The site on this BolA family protein from Methylotenera mixes oily helical side chains with polar groups and a strand whose backbone offers hydrogen bonds. A binder has to cover the nonpolar surface without leaving buried polar atoms unpaired. Every structure and outcome here is a computed prediction, not an experimental measurement.

Target: MLSAQQLETYITQNLACDYIKVLGDDGTHFEAVIVSPEFVGKTMIKQHQLVYAALGDRMRAEIHALSMRTLTPEAWLKLQGGN

Starting minibinder, 90 residues: MKRISFREAALLDRRIDREAVREYGDDAERVIDEALERAYEYLVSRGYDPENVRRELNILLNKIALYGRGGSSEELEEAKRRVYEEAERQ

A model of the two together, with the target as the first chain:
Amino acid sequence: MLSAQQLETYITQNLACDYIKVLGDDGTHFEAVIVSPEFVGKTMIKQHQLVYAALGDRMRAEIHALSMRTLTPEAWLKLQGGN
Amino acid sequence: MKRISFREAALLDRRIDREAVREYGDDAERVIDEALERAYEYLVSRGYDPENVRRELNILLNKIALYGRGGSSEELEEAKRRVYEEAERQ
Repeated sequence: MLSAQQLETYITQNLACDYIKVLGDDGTHFEAVIVSPEFVGKTMIKQHQLVYAALGDRMRAEIHALSMRTLTPEAWLKLQGGN
Repeated sequence: MKRISFREAALLDRRIDREAVREYGDDAERVIDEALERAYEYLVSRGYDPENVRRELNILLNKIALYGRGGSSEELEEAKRRVYEEAERQ
């Protein structure tokens, strides 16, 4: 059975992350915020593809319930009010 | 603020995506990126809750990325069609 912590571990093993948080609700969906310098200069679709590449084949069938928000470190800082 | 469903967001994105194809041609990644940005801006300007909109559009993006994980323009175009068809049935 897949857990939020397993997802965090799999992603961070293969993608440099400044911040990651995965939340699973009670038996329906996982939501993630992923902040990575590797997203800089990449389209949103490419950013998501990097996360799927980090997860590999073992996770692909179960990811249909994962909502991801991908952010560059600069975008993340702005959301936190980094004036 | 108004809330949008996944179906509504996906169908709006499909309309905008078609317009972006005319502007950017066969650069599927750019077309997807532009359509999602424009859909977000449009919905927020119409009074939709920005976080609700962002979440639904991110789900759409996630599905396209999953179905088109091979990354070619052809695979991304097929992924879009699949996602839009699924949304339409909801």

At the start, the binder's helix 2 meets target Thr43, Met44, Ile45 and Lys46, while helix 3 runs past target His48 and Tyr52 and reaches the strand at Met68. Each round mutates the incumbent, the best design so far, and is compared with it.

## Round 1

As a result of binder Ala65 to Arg, much predicted affinity is lost. The helix 3 alanine lies against target Tyr52, whereas the mutant cannot be placed reliably. A long, charged side chain probably lacks room here.

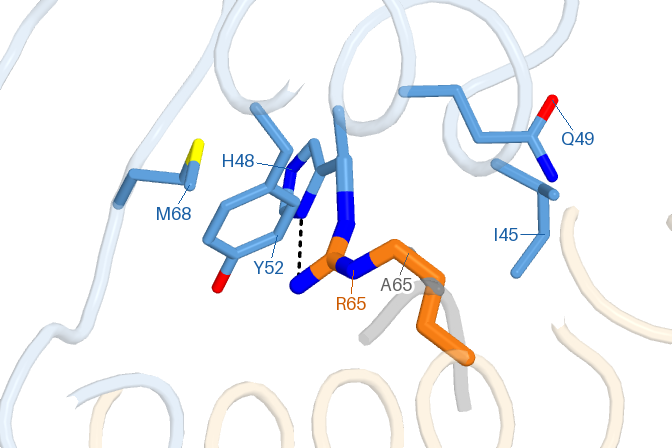
Binder Ala65 to Arg near target His48 and Tyr52, with the old side chain gray, the new one orange and target residues blue. Throughout, dashed lines are the polar contacts of just the one model drawn; some don't hold up in repeat predictions, and the text doesn't count them.

## Round 2

Arg54 to Lys, Leu66 to Tyr and Arg69 to Ala on the binder: predicted binding is far down against the incumbent. Originally, Leu66 touches target Tyr52, and binder Arg54 and Arg69 sit near target Arg69 and Arg60, respectively. Removing a like-charge pairing might seem helpful, but no dependable complex emerges, and the blame cannot be divided.

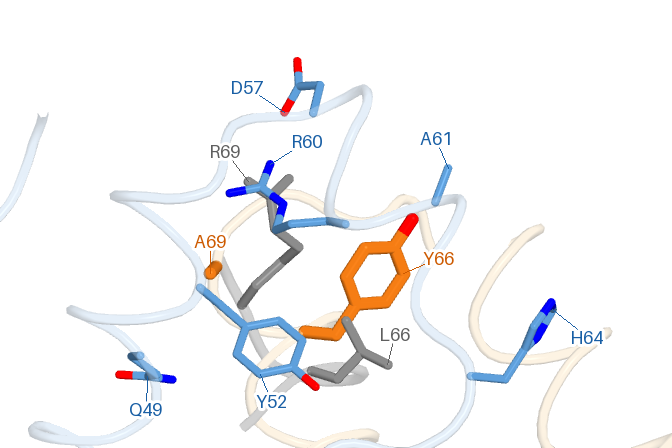
Binder Leu66 to Tyr and Arg69 to Ala near target Tyr52 and Arg60.

## Round 3

If I had to sum up binder Leu61 to His in a word, the prediction would be "worse". Like leucine, histidine contacts target Met44, Ile45 and His48, and it adds a hydrogen bond to His48. However, binder Asn58 loses its bond to the target Met68 backbone. A polar ring may suit this largely oily spot less well.

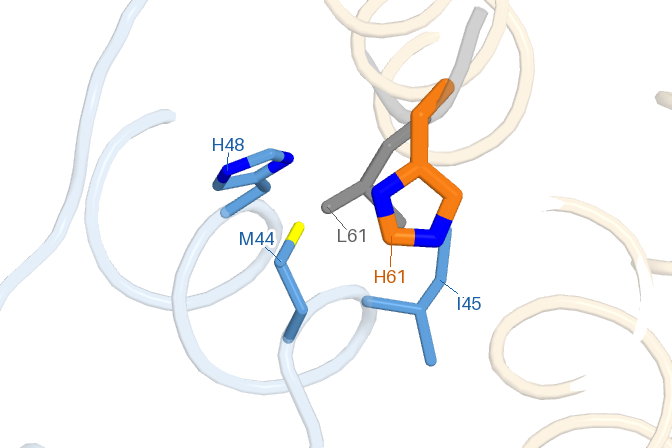
Binder Leu61 to His beside target Met44, Ile45 and His48.

## Round 4

With binder Asp33 to Glu, Asn58 to Ser and Leu66 to Ile, modelled affinity falls. Each replacement keeps its predecessor's contacts, and Glu33 adds a hydrogen bond to target Thr43. But binder Leu36 leaves target Met44 and binder Ile64 leaves target Ile45, so lost nonpolar contact may outweigh the gain.

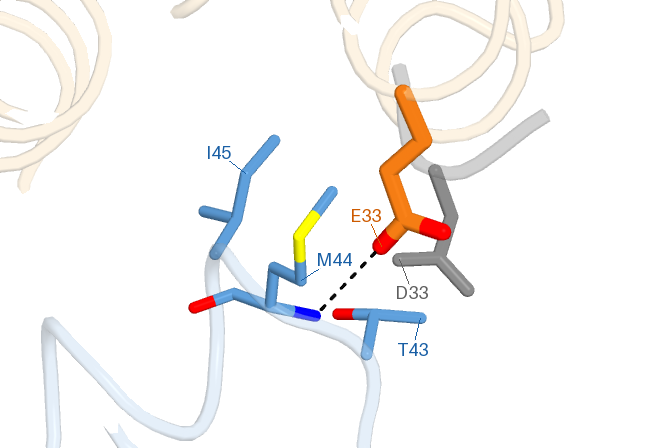
Binder Asp33 to Glu beside target Thr43, Met44 and Ile45.

## Round 5

Glu29 to Ile, Leu66 to Tyr and Gly68 to Tyr on the binder: expected binding is sharply down. Isoleucine cannot keep Glu29's salt bridge with target Lys46, and the tyrosines add bulk where Leu66 meets target Tyr52 and Gly68 grazes target Gln49. Any of these could explain why the variant finds no convincing placement.

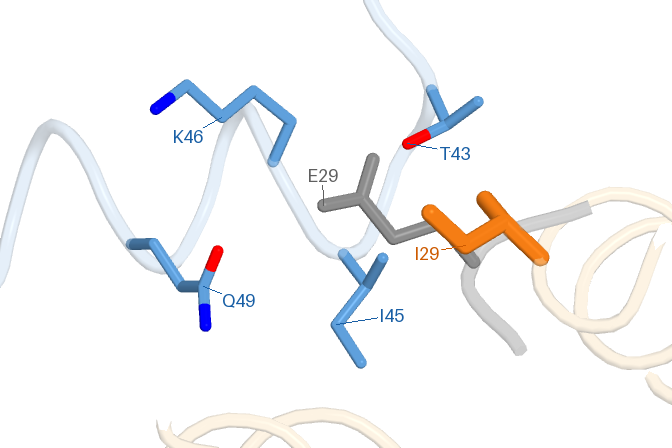
Binder Glu29 to Ile near target Thr43 and Lys46.

## Round 6

My verdict on binder Glu51 to Ala, Leu61 to Phe and Leu76 to Ile, as predicted, is "far worse". Glu51 has no steady partner, but both leucines touch target Ile45. Reshaping them may spoil that fit, although the binding geometry is too uncertain to tell.

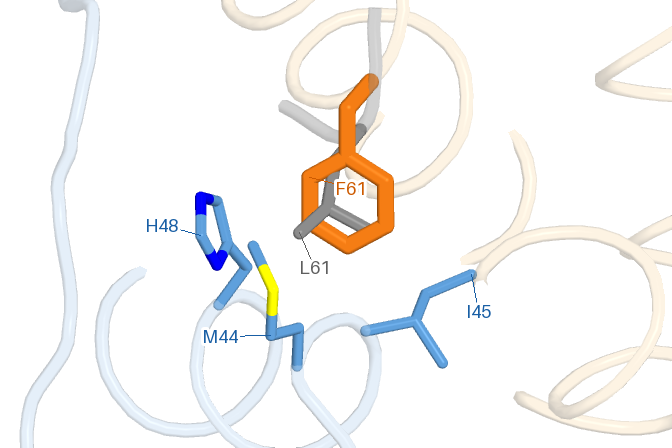
Binder Leu61 to Phe near target Met44, Ile45 and His48.

## Round 7

As a result of binder Asn58 to Lys, computed affinity drops steeply. Asparagine hydrogen-bonds to the target Met68 backbone, while the lysine variant has no trustworthy pose. Lysine is probably too long to reproduce that bond, and it brings positive charge near target Arg69.

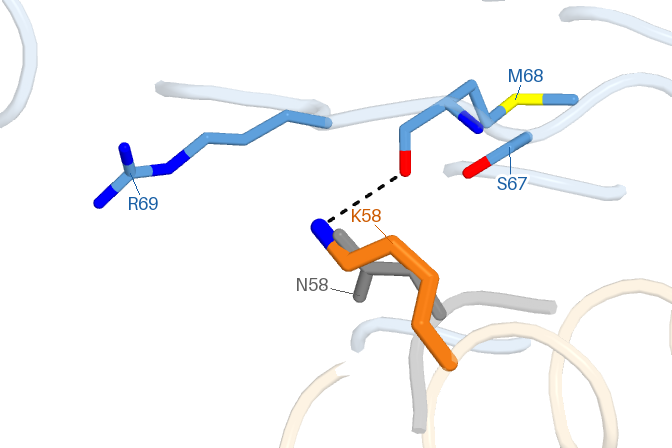
Binder Asn58 to Lys near target Ser67, Met68 and Arg69.

## Round 8

Ala28 to Pro, Ser45 to Glu and Glu88 to Leu on the binder: predicted binding is up, making this the incumbent. None of these positions steadily touches the target, before or after, yet the interface shifts. Binder Asn62 bonds to the target Met68 backbone, binder Leu66 reaches target His64, and binder Arg69 trades target Arg60 for Tyr52. Binder Ile64's contact with target Ile45 fades. The effect appears indirect, and no single mutation can be credited.

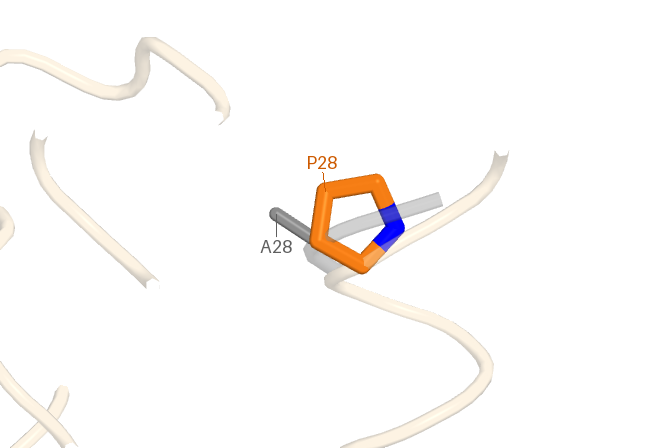
Binder Ala28 to Pro, with no target residue close enough to draw.

## Round 9

Summed up briefly, binder Asn58 to Phe is predicted to be much worse. The ring touches target Met44 but cannot supply asparagine's hydrogen bond to the Met68 backbone. Binder Asn62 also abandons Met68, bonding to target His48 and the target Leu66 backbone instead. Nonpolar contact seems a poor substitute for this hold on the strand.

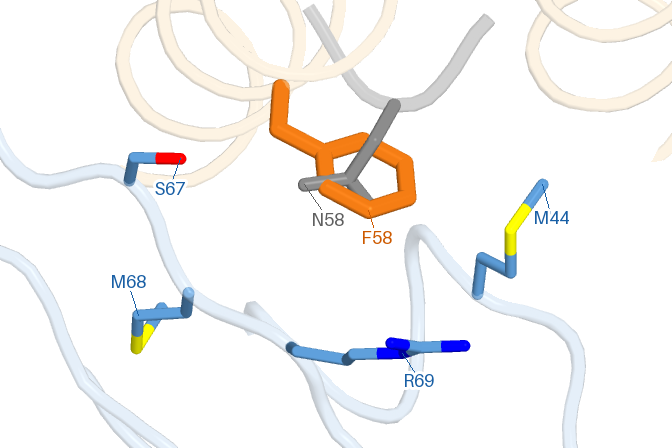
Binder Asn58 to Phe near target Met44 and Met68.

## Round 10

As a result of binder Ala65 to Ser, predicted affinity is gained, and the mutation is carried forward. Alanine by now rests against target His48. Serine keeps that contact and hydrogen-bonds to target His48 and Tyr52, while binder Asn62 gains contact with target Ser67. A hydroxyl apparently satisfies these polar rings without crowding them.

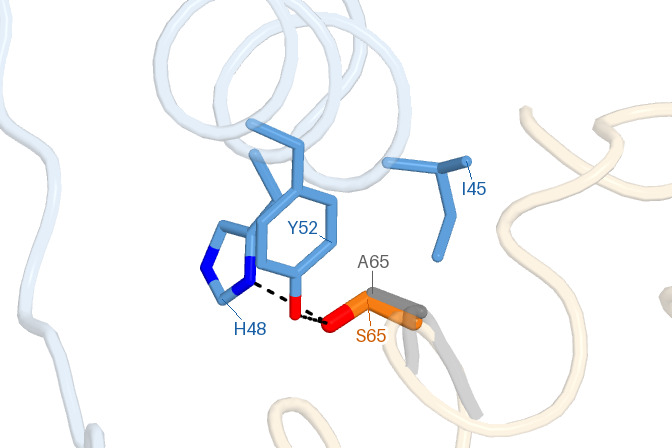
Binder Ala65 to Ser beside target His48 and Tyr52.

## Round 11

Arg54 to Lys, Ile64 to Tyr and Ser65 to Asn on the binder: modelled binding is far below the incumbent's. Lysine retains the positive charge near target Arg69, tyrosine enlarges a residue that only brushes target Ile45, and asparagine replaces the hydroxyl bonded to target His48 and Tyr52. Crowding is plausible, but no reliable pose is available to show it.

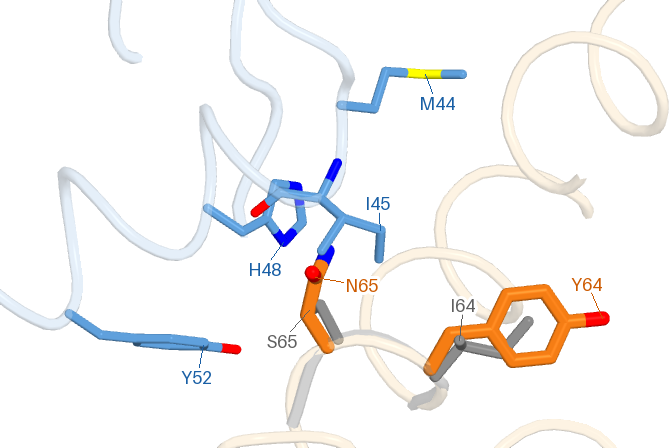
Binder Ser65 to Asn and Ile64 to Tyr, laid onto the earlier design's pose, near target Ile45, His48 and Tyr52.

## Round 12

For binder Leu36 to Arg, Asn58 to Asp and Asn62 to Gly, my summary of the prediction is "far worse". Arg36 still touches target Met44, but neither Asp58 nor Gly62 keeps its hydrogen bond to the target Met68 backbone. Binder Ser65 also loses its bonds to target His48 and Tyr52. Dismantling this polar network is the likely cost.

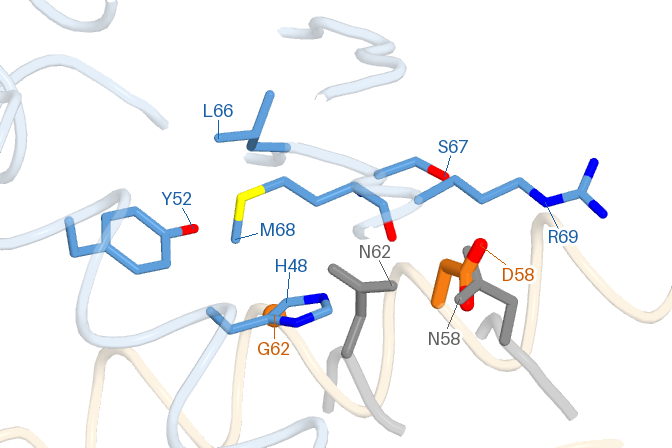
Binder Asn58 to Asp and Asn62 to Gly near target His48, Ser67 and Met68.

## Round 13

Following binder Ile32 to Phe, Asp33 to Glu and Leu66 to Asn, much expected affinity is lost. Phe32 stays against target Ile45, but Glu33 lacks aspartate's bond to the target Met44 backbone, and Asn66 leaves target Ile63 and His64 for Tyr52. Glutamate kept that backbone bond in round 4, so its loss may depend on the accompanying changes.

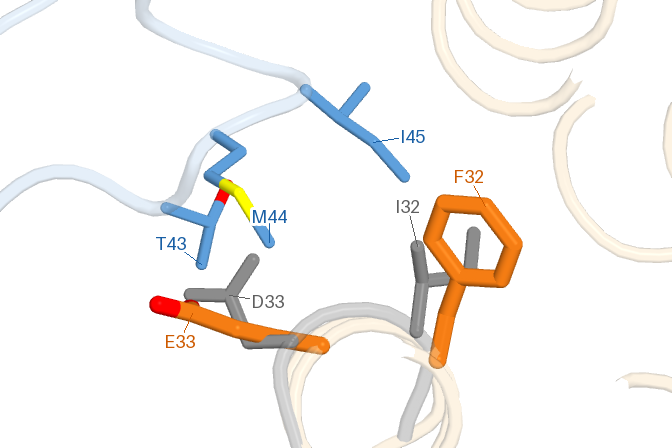
Binder Asp33 to Glu and Ile32 to Phe beside target Thr43, Met44 and Ile45.

## Round 14

Glu29 to Lys on the binder: computed binding is sharply down. Glutamate hydrogen-bonds to target Thr43 and forms a salt bridge with target Lys46. Lysine does neither, keeping contact with target Ile45 while setting like charges side by side. The charge reversal probably accounts for the fall.

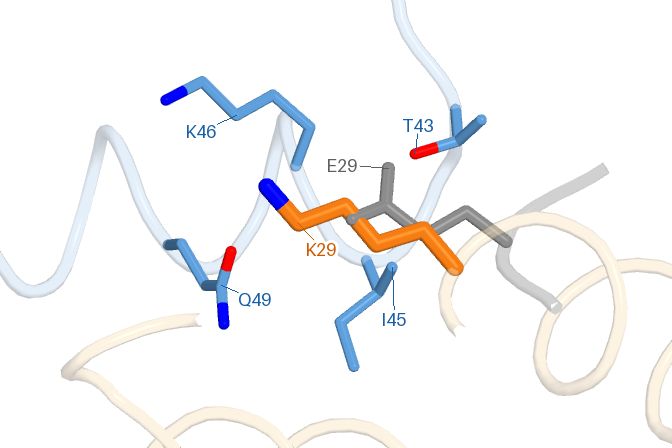
Binder Glu29 to Lys near target Thr43, Ile45 and Lys46.

## Round 15

If I had to sum up binder Ser65 to Asn, it would be "much worse" in the model. Serine bonds to target His48 and Tyr52, whereas asparagine leaves the complex poorly defined. This mutation alone could therefore explain round 11. With arginine also disfavored and alanine tolerated, small size appears to be the first requirement here.

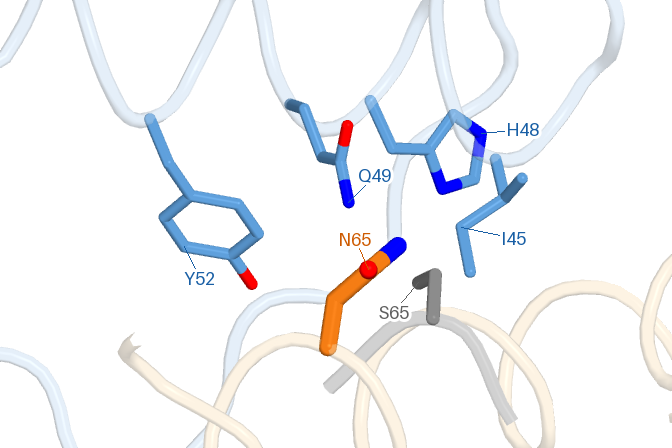
Binder Ser65 to Asn near target His48 and Tyr52.

## Round 16

As a result of binder Gly68 to Ala, predicted affinity falls a long way. Both residues only skim target Gln49, so the local contact explains little. Elsewhere, binder Asn62 loses its bond to the target Met68 backbone and binder Ser65 its bond to target His48. The added methyl may disturb the end of helix 3.

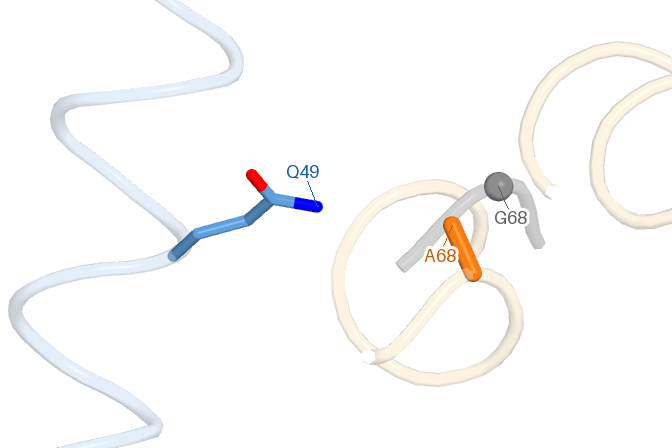
Binder Gly68 to Ala near target Gln49.

## Round 17

Arg69 to His on the binder: predicted binding is far down against the incumbent. This loop arginine lies against target Tyr52, while histidine contacts target Arg60 instead. Binder Ser65 loses its bond to Tyr52, and binder Glu29 its bond to target Thr43. Arginine's long reach may help seat the binder against the tyrosine ring.

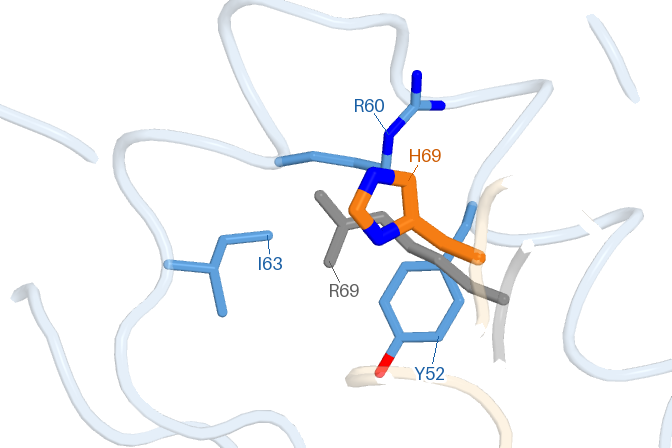
Binder Arg69 to His near target Tyr52 and Arg60.

## The final design

The best design comes from round 10 and carries Ala28 to Pro, Ser45 to Glu, Ala65 to Ser and Glu88 to Leu. Its predicted binding is far better than the start's, with a confidently modelled interface.

Final sequence: MKRISFREAALLDRRIDREAVREYGDDPERVIDEALERAYEYLVERGYDPENVRRELNILLNKISLYGRGGSSEELEEAKRRVYEEALRQ

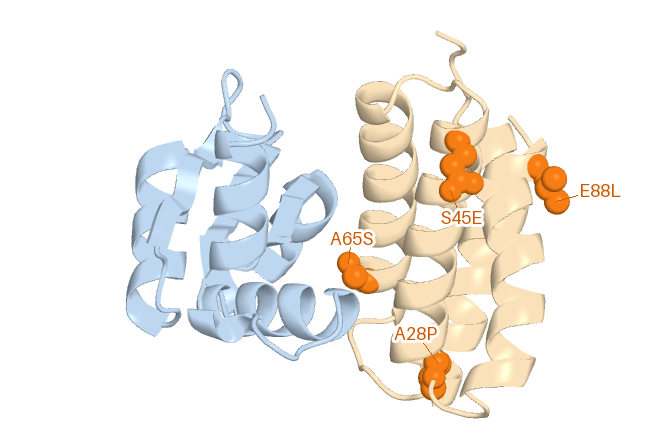
The final complex, with the target pale blue, the binder pale orange and side chains that differ from the start as orange spheres.

## What this target wants

The predictions favor aliphatic cover for target Met44 and Ile45, supplied by binder Ile32, Leu36, Leu61 and Leu76, with binder Leu66 against target Ile63 and His64. Of these, only Leu61 is tested alone. Beside that patch, they favor acidic residues: binder Glu29 for target Thr43 and Lys46, and binder Asp33 for the Met44 backbone.

Along helix 3, the favored polar groups are compact. Binder Asn58 and Asn62 hold the target Met68 backbone, and binder Ser65 bonds to target His48 and Tyr52. Glycine is preferred at binder position 68, followed by arginine at 69 against target Tyr52.

On the binder, the predictions argue against positive charge at 29, long or bulky residues at 58, histidine at 61 or 69, side chains larger than serine at 65, and even a methyl at 68. An added hydrogen bond does not guarantee a predicted gain, and the one that suits this site best comes with almost no added bulk.